# Substitutions at a nanobody interface with Wag31

Wag31 is a cell wall synthesis protein of the Mycobacteriaceae. The site considered here combines short stretches of helix with neighbouring loops, and the sequence used may be just one domain of the protein.

Target sequence: MTAEDVRSTEFSKPPLGKRGYDKKSVDDFLALVARRLDGRGHLGPDDVRTIVFPKPPMFQRGYDEDEVDRLLDAVVATLER

Starting nanobody: QVQLQESGGGLVQAGGSLRLSCAASGRTSGLLRTGWYRQAPGKEREFVATINTGGTTYYADSVKGRFTISRDNAKNTVYLQMNSLKPEDTAVYYCAAAQFSLPLGSIYEEIYTYWGQGTQVTVSS

Predicted starting complex, target first:
């Protein structure tokens, strides 16, 4: 998985009745991931495994949690190689 | 979309105390981690202390037992109580915050999206 793969990933809205992960928080963290995949920064696989995102603000829907989680699992696999 | 404002800095004699405040405004409900960093003239900025929304704390070895980080959720404010101050504590102190949380030992500056402008602390001998 490359930094371009991470930057180009789009996420669906969560299922009805779920709020998902806050978009800004996910976007900020994925920028750090992309930096690390480019050979910069300090993120390790344990950081990615344990990241906690807040819920989005009231009346806003975030990113689908399962889609974000699957991307992060692929990032962990890449970083552990 | 989040602004951080430090206050409480000043001039104090060695052995004295100061309390720094970091007030957050804007979209603050998503701030999950706050930290303090400091930079002395001619030195790299270094970690001081961090706290998550659950109140768990982590400190640099150089300040353990002298400094206490705390938070007031109702005021969206994080505090750094600095006791037994030494001339070596002289620095600009920066508040920083992130909209996600990592293990508290992950103290890299890059994890923080928002930074205050800093407040000067000067400890005279």
């Amino acid at each position: 998985m490359t930094a371009e793969d991470v930057r180009s990933t789009e996420f669906s809205k969560p299922p009805l009745g779920k709020r998902g992960y806050d978009k800004k928080s996910v976007d900020d963290f994925l920028a750090l991931v992309a930096r690390r995949l480019d050979g910069r920064g300090h993120l390790g696989p344990d950081d990615v495994r344990t990241i906690v995102f807040p819920k989005p603000p009231m009346f806003q829907r975030g990113y689908d949690e399962d889609e974000v989680d699957r991307l992060l699992d692929a990032v962990v696999a890449t970083l552990e190689r | 979309q989040v602004q951080l404002q430090e206050s409480g800095g000043g001039l104090v004699q060695a052995g004295g105390s100061l309390r720094l405040s970091c007030a957050a405004s804007g979209r603050t409900s998503g701030l999950l981690r706050t930290g303090w960093y400091r930079q002395a003239p001619g030195k790299e900025r270094e970690f001081v202390a961090t706290i998550n929304t659950g109140g768990t704390t982590y400190y640099a070895d150089s300040v353990k037992g002298r400094f206490t980080i705390s938070r007031d959720n109702a005021k969206n404010t994080v505090y750094l109580q600095m006791n037994s101050l030494k001339p070596e504590d002289t620095a600009v102190y920066y508040c920083a915050a992130a909209q996600f949380s990592l293990p508290l030992g992950s103290i890299y500056e890059e994890i923080y999206t928002y930074w205050g402008q800093g407040t000067q602390v000067t400890v005279s001998s």

The target's helices supply K24, S25, D28, F29, L32, R35, D47 and T50, while its loops supply D22, G41 to L43, and much of the stretch from I51 to P57. The nanobody approaches with CDR3 and CDR1. Numbering is sequential along each chain and follows no antibody scheme.

All structures here are modelled, and every verdict on binding is a prediction from those models, not a measurement. Each mutant is built on and compared with the baseline, the best design so far.

## 1. F100K

F100, in the binder's CDR3, lies against target D28, F29, L32 and I51. Changing it to lysine is predicted to be severely damaging, and the starting design remains the baseline. The mutant cannot be placed reliably on the target. Probably a charged, flexible chain is a poor substitute for a ring in this largely hydrophobic patch.

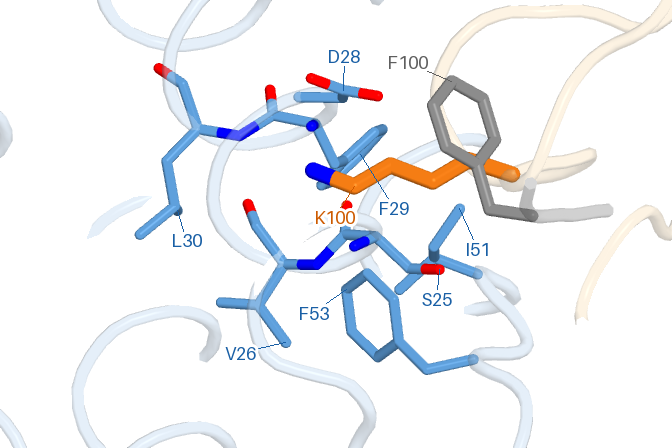
F100K laid onto the earlier design's pose near target D28, F29 and I51, with the old side chain gray, the new one orange and target residues blue. Here and below, any dashes link polar atoms that lie close in one sampled model; the text follows the consensus of the predictions, so the two can differ.

## 2. L102V + T113H + Y114W

In CDR3, L102 touches target D47 and I51, T113 hydrogen-bonds to target D28, and Y114 grazes target K24. The triple mutant underperforms in silico and is dropped. Its binding mode is uncertain. A shorter side chain at 102 or loss of the threonine's bond could contribute, but the effects cannot be separated.

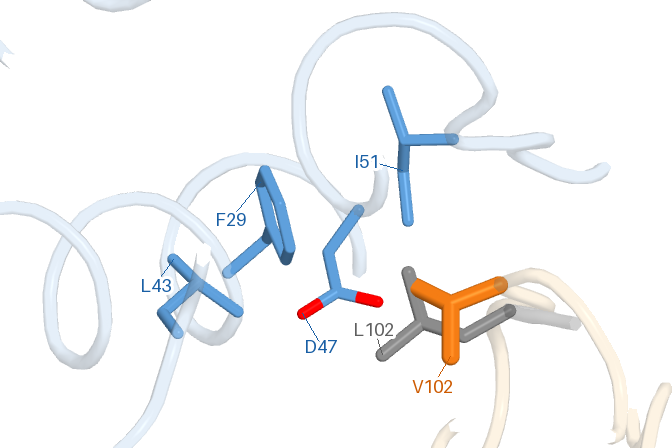
L102V beside target F29, L43, D47 and I51.

## 3. G30Y + L102M + E110Y

G30 in CDR1 only brushes target P54, and L102 meets target D47 and I51. E110 in CDR3 rests against target L32 and G41 and hydrogen-bonds to H42. This mutant is a poorer predicted binder, so the baseline stands. No dependable complex emerges. Tyrosine may disrupt the glutamate's hydrogen bonds, though either other substitution could be responsible.

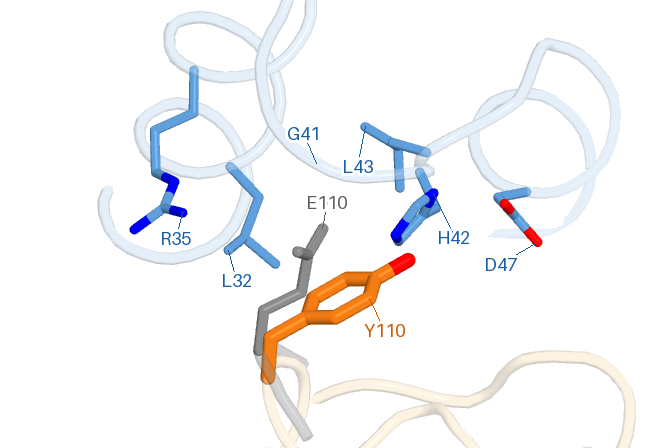
E110Y among target L32, R35, G41, H42 and L43.

## 4. S101L

S101 in CDR3 pairs with target V52 through a hydrogen bond between their backbones. Leucine is predicted to be neutral and is not adopted. It keeps the bond and adds side-chain contact with V52, but binder F100 loses target D28 and L32, and binder P103 loses target T50. The gain and the losses may cancel.

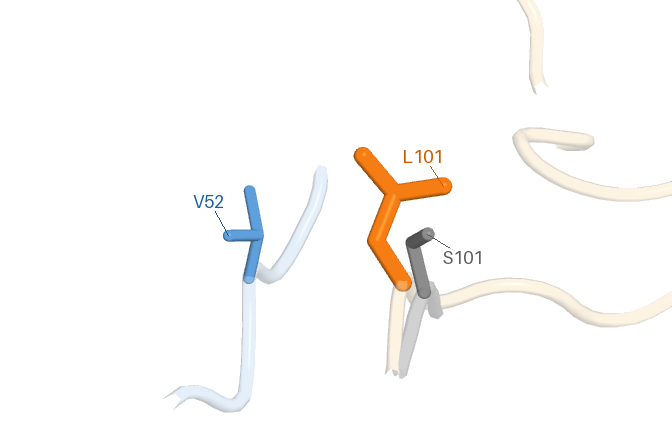
S101L next to target V52.

## 5. R27Y + F100Y

R27 in CDR1 forms a salt bridge with target D22 and touches P57, while F100 occupies the patch around target F29 and I51. The pair outperforms the starting design in silico and becomes the baseline.

Y27 gives up the salt bridge, keeps target P57 and hydrogen-bonds to the backbone of target K55. Y100 retains target D28, F29 and I51, though not L32. Preserving the ring plausibly explains why this position accommodates tyrosine better than lysine, but neither substitution can be credited alone.

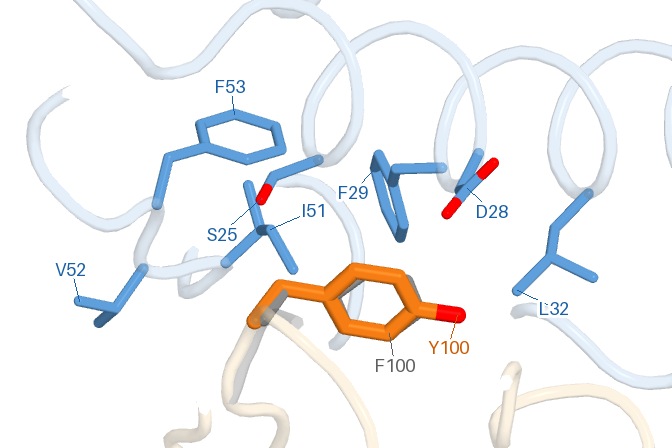
F100Y with target D28, F29, L32, I51 and F53.

## 6. Q99F + S101V + Y108N

All three sit in CDR3. The backbones of Q99 and S101 hydrogen-bond to target S25 and V52 respectively, and Y108 leans on target H42. The predicted effect is strongly negative, and the mutant is set aside. Without a trustworthy model of the complex, the contacts cannot tell us which change is responsible.

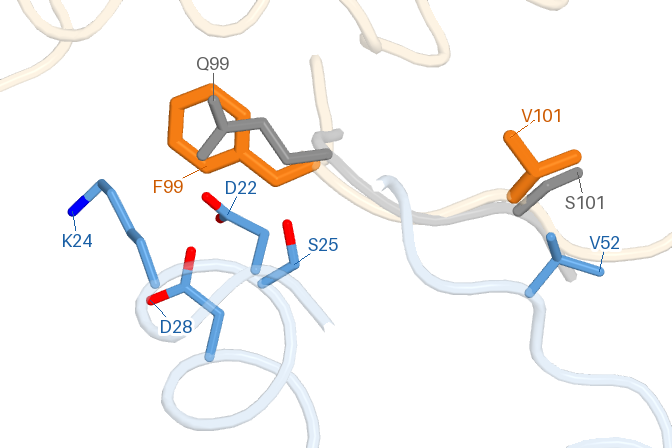
Q99F and S101V near target K24, S25, D28 and V52.

## 7. Q99L

Here Q99, with its backbone hydrogen bond to target S25, changes alone. The mutant is a far better predicted binder and takes over as the baseline.

L99 keeps the bond and lays its side chain against target K24 and S25. Elsewhere, binder Y27 gains packing and a hydrogen bond with target D22, and binder E110 gains a hydrogen bond to target H42. Leucine probably suits the aliphatic stem of the lysine: even a charged residue offers nonpolar surface.

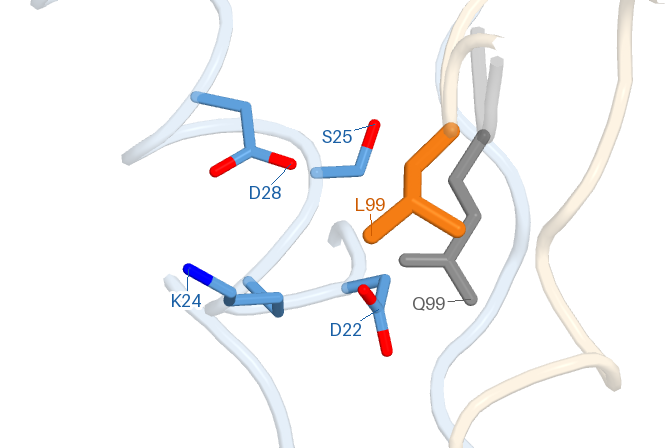
Q99L alongside target D22, K24, S25 and D28.

## 8. L99P

Proline replaces the leucine lying against target K24 and S25. It is predicted to be highly deleterious, so L99 stays. The contacts with S25 survive, but that with K24 disappears. Binder Y27 also loses target D22, and binder L32 loses target F53. Hydrophobicity alone seems insufficient, as proline lacks leucine's reach and constrains the backbone.

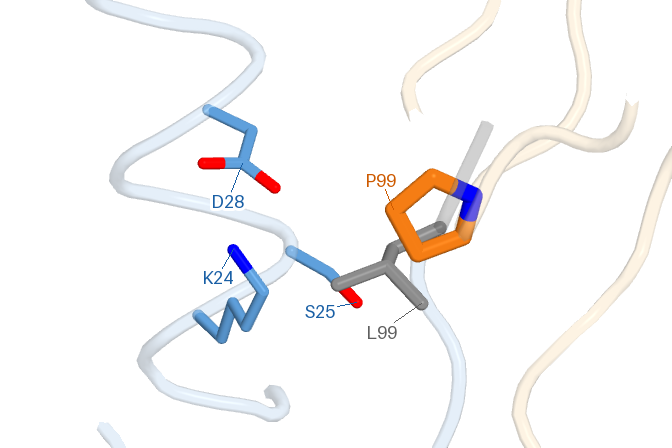
L99P facing target K24, S25 and D28.

## 9. G30L + T56S + Y108N

G30 has only a glancing contact with target P54, T56 in CDR2 has no consistent partner, and Y108 touches target H42. Together the substitutions are predicted to be beneficial, and all three enter the baseline.

L30 spans target D22, P54 and P57, N108 hydrogen-bonds to target H42, and S56 stays off the interface. Binder L32 loses target F53, and binder E110 loses a hydrogen bond to H42. Leucine filling space beside the proline rings is an attractive explanation, although no mutant isolates it. Y108N also appeared in mutant 6, so its company evidently matters.

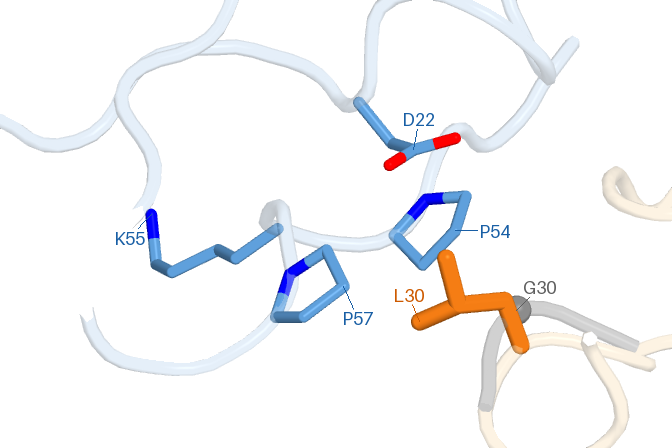
G30L beside target D22, P54, K55 and P57.

## 10. L102I + I111S

In CDR3, L102 contacts target D47 and I51, and I111 just reaches target L32. This mutant underperforms badly in silico and is discarded. I102 keeps D47 but loses I51, while S111 remains marginal. Binder N108 trades its hydrogen bond with target H42 for simple contact. Branching nearer the backbone may spoil the fit at 102, though serine could also weaken the loop's internal packing.

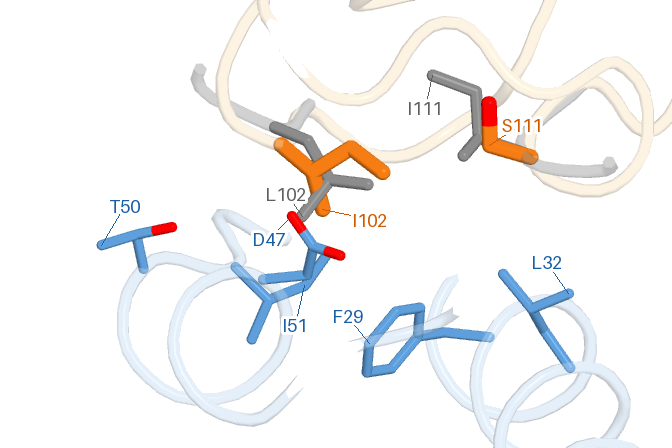
L102I and I111S with target F29, L32, D47 and I51.

## 11. S101L

This substitution returns on the current baseline, where S101 still shares a backbone hydrogen bond with target V52. It is predicted to be tolerated, with no clear gain, and serine is retained. Leucine again preserves the bond and touches V52, this time without losses elsewhere. The extra packing thus appears to be worth little.

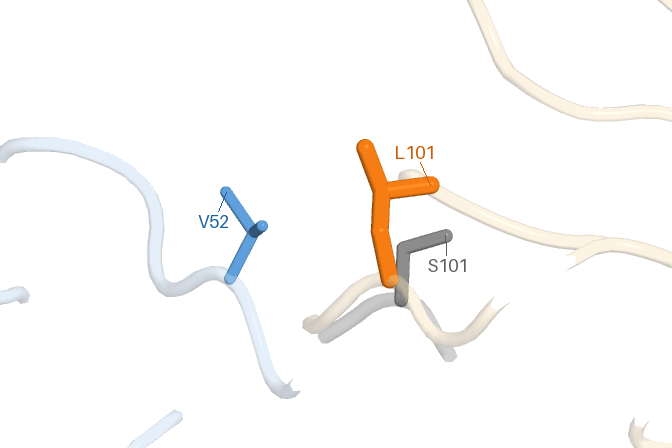
S101L and target V52.

## 12. R33N + T53S + S101V

Neither R33 in CDR1 nor T53 in CDR2 touches the target consistently, and S101 has its backbone bond to target V52. The result is a poorer predicted binder, which is not kept.

V101 maintains the bond, and N33 and S53 remain without steady partners. However, hydrogen bonds vanish between binder S106 and target D47, and between binder N108 and target H42. This suggests an indirect shift in CDR3, which any of the three might cause.

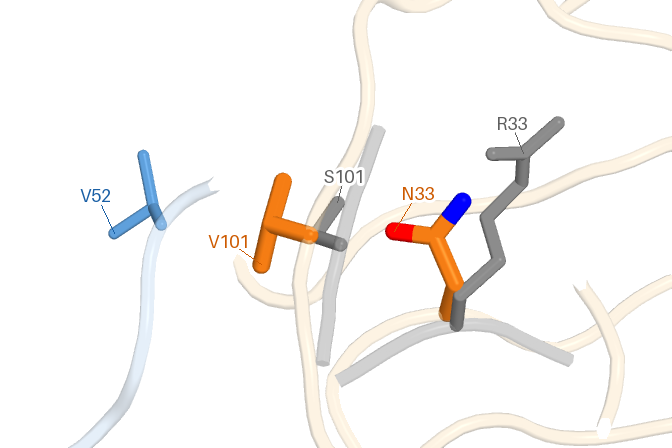
S101V and R33N, with target V52.

## 13. L102K

Lysine replaces the leucine that sits against target D47 and I51. The predicted effect is sharply negative, and leucine stays. K102 keeps both contacts and even forms a salt bridge with D47, but binder S106 loses its hydrogen bond to that aspartate and binder N108 loses its bond to target H42. The new ion pair probably cannot repay those losses and the cost of partly burying a charge.

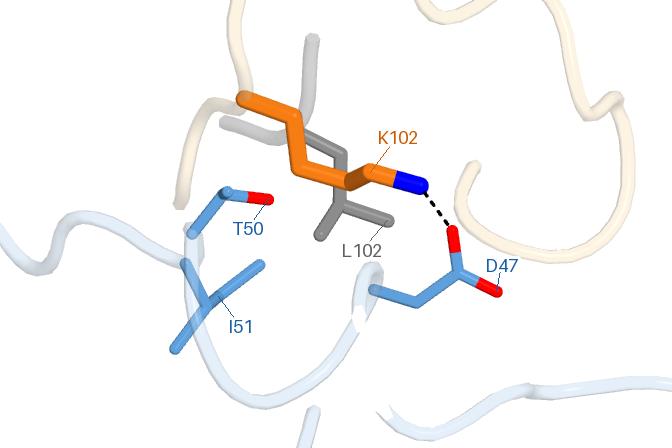
L102K near target D47, T50 and I51.

## 14. E110W

In this baseline, binder E110 touches target L32, G41 and H42, forms a salt bridge with R35, and hydrogen-bonds to the backbone of H42 and L43. Tryptophan is predicted to be very damaging and is rejected.

W110 retains only packing with G41 and H42. Binder N108 gains a bond to the H42 backbone, but binder Y27 loses packing with target D22 and P57, and binder S106 loses its bond to target D47. Bulk apparently cannot replace the carboxylate's polar network.

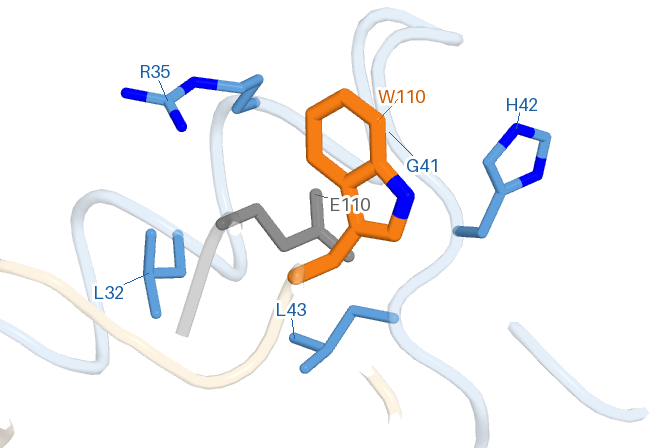
E110W among target L32, R35, G41, H42 and L43.

## 15. E110I

The same glutamate, tied to target R35 and the backbone of H42 and L43, now becomes isoleucine. This is a much poorer predicted binder, leaving the baseline unchanged, and the model finds no convincing placement. Since a compact hydrophobe also fares badly, the missing carboxylate is a likelier common cause than size.

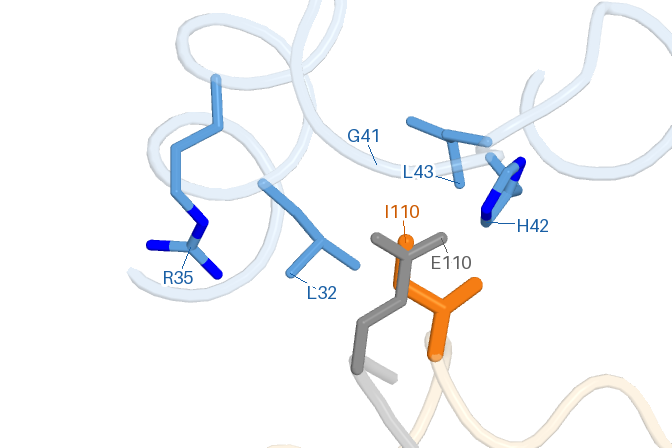
E110I with target L32, R35 and G41 to L43.

## 16. L31I

L31 in CDR1 makes no persistent contact with the target. Isoleucine is predicted to be advantageous and joins the baseline.

I31 has no steady partner either. Binder L32 regains target F53 and binder N108 adds packing with target H42, whereas binder Y27 loses target D22 and binder E110 loses its bond to the target L43 backbone. These mixed changes do not clearly explain the gain, which may reflect a subtle reshaping of CDR1.

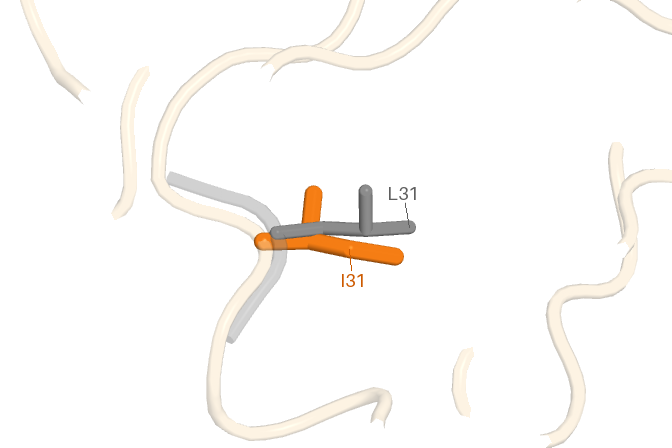
L31I, with no target residue close enough to be drawn.

## 17. L30Y + S101P

Binder L30 covers target D22, P54 and P57, and S101 pairs with the backbone of target V52. The combination is predicted to be strongly deleterious and goes no further. Its bound arrangement is unresolved. Proline has no amide hydrogen and could disrupt the backbone pairing, while tyrosine may crowd the target's prolines.

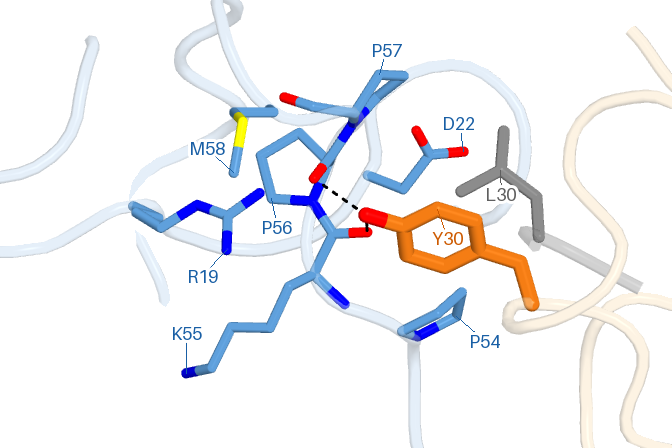
L30Y near target D22, P54, K55 and P57.

## 18. S101I + E110T + I111Y

S101 bonds to target V52, E110 touches target L32 and G41 and bonds to the H42 backbone, and I111 now rests against target L32. The mutant underperforms in silico by a wide margin, and the baseline holds.

I101 keeps its bond and adds contact with V52, Y111 reaches target L32 and L43, and binder P103 moves from target T50 to D47. T110 only skims target L32. Losing the glutamate is the likeliest cause, given mutants 14 and 15, though the other changes may contribute.

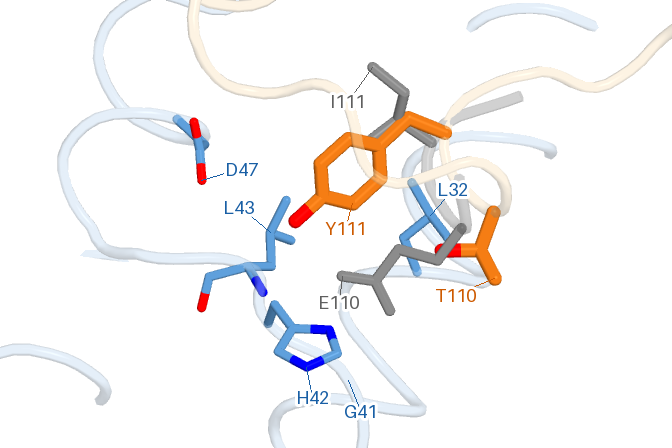
E110T and I111Y beside target L32, G41, H42 and L43.

## The resulting design and what Wag31 wants

The best design is mutant 16, which carries R27Y + G30L + L31I + T56S + Q99L + F100Y + Y108N. It is a far better predicted binder than the start, and its interface is modelled with confidence.

Final sequence: QVQLQESGGGLVQAGGSLRLSCAASGYTSLILRTGWYRQAPGKEREFVATINTGGSTYYADSVKGRFTISRDNAKNTVYLQMNSLKPEDTAVYYCAAALYSLPLGSINEEIYTYWGQGTQVTVSS

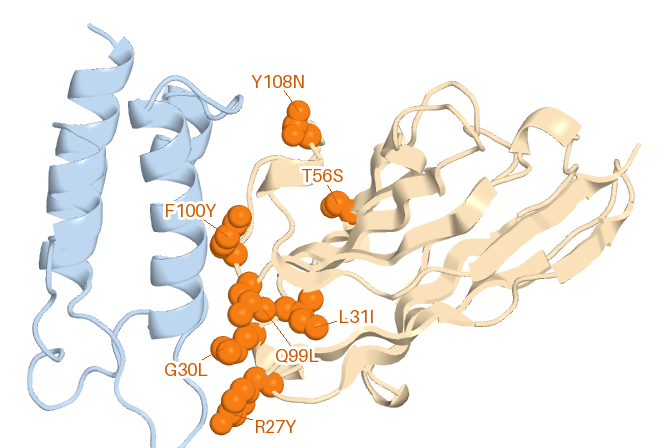
The whole final complex, with the target pale blue, the binder pale orange and side chains that differ from the start as orange spheres.

The predictions favor an interface carried mainly by CDR3. They prefer leucine at binder position 99 against target K24 and S25, an aromatic ring at 100 against target F29, I51 and F53, and leucine at 102 beside target F29, D47 and I51. Position 101 appears to contribute through its backbone bond to target V52, so serine suffices. Glutamate is favored at 110, where it bonds to the backbone of target H42, and binder S106 and N108 add hydrogen bonds to target D47 and H42.

In CDR1, the favored design covers the target's V52 to P57 stretch with binder Y27, L30 and L32, although their separate contributions are untested. Isoleucine is preferred at 31 despite making no steady contact.

The predictions argue against lysine at binder positions 100 or 102, even with an aspartate nearby, against proline at 99, and against trading E110 for a hydrophobic side chain. Overall, they favor added nonpolar contact that leaves the backbone hydrogen bonds and this glutamate in place.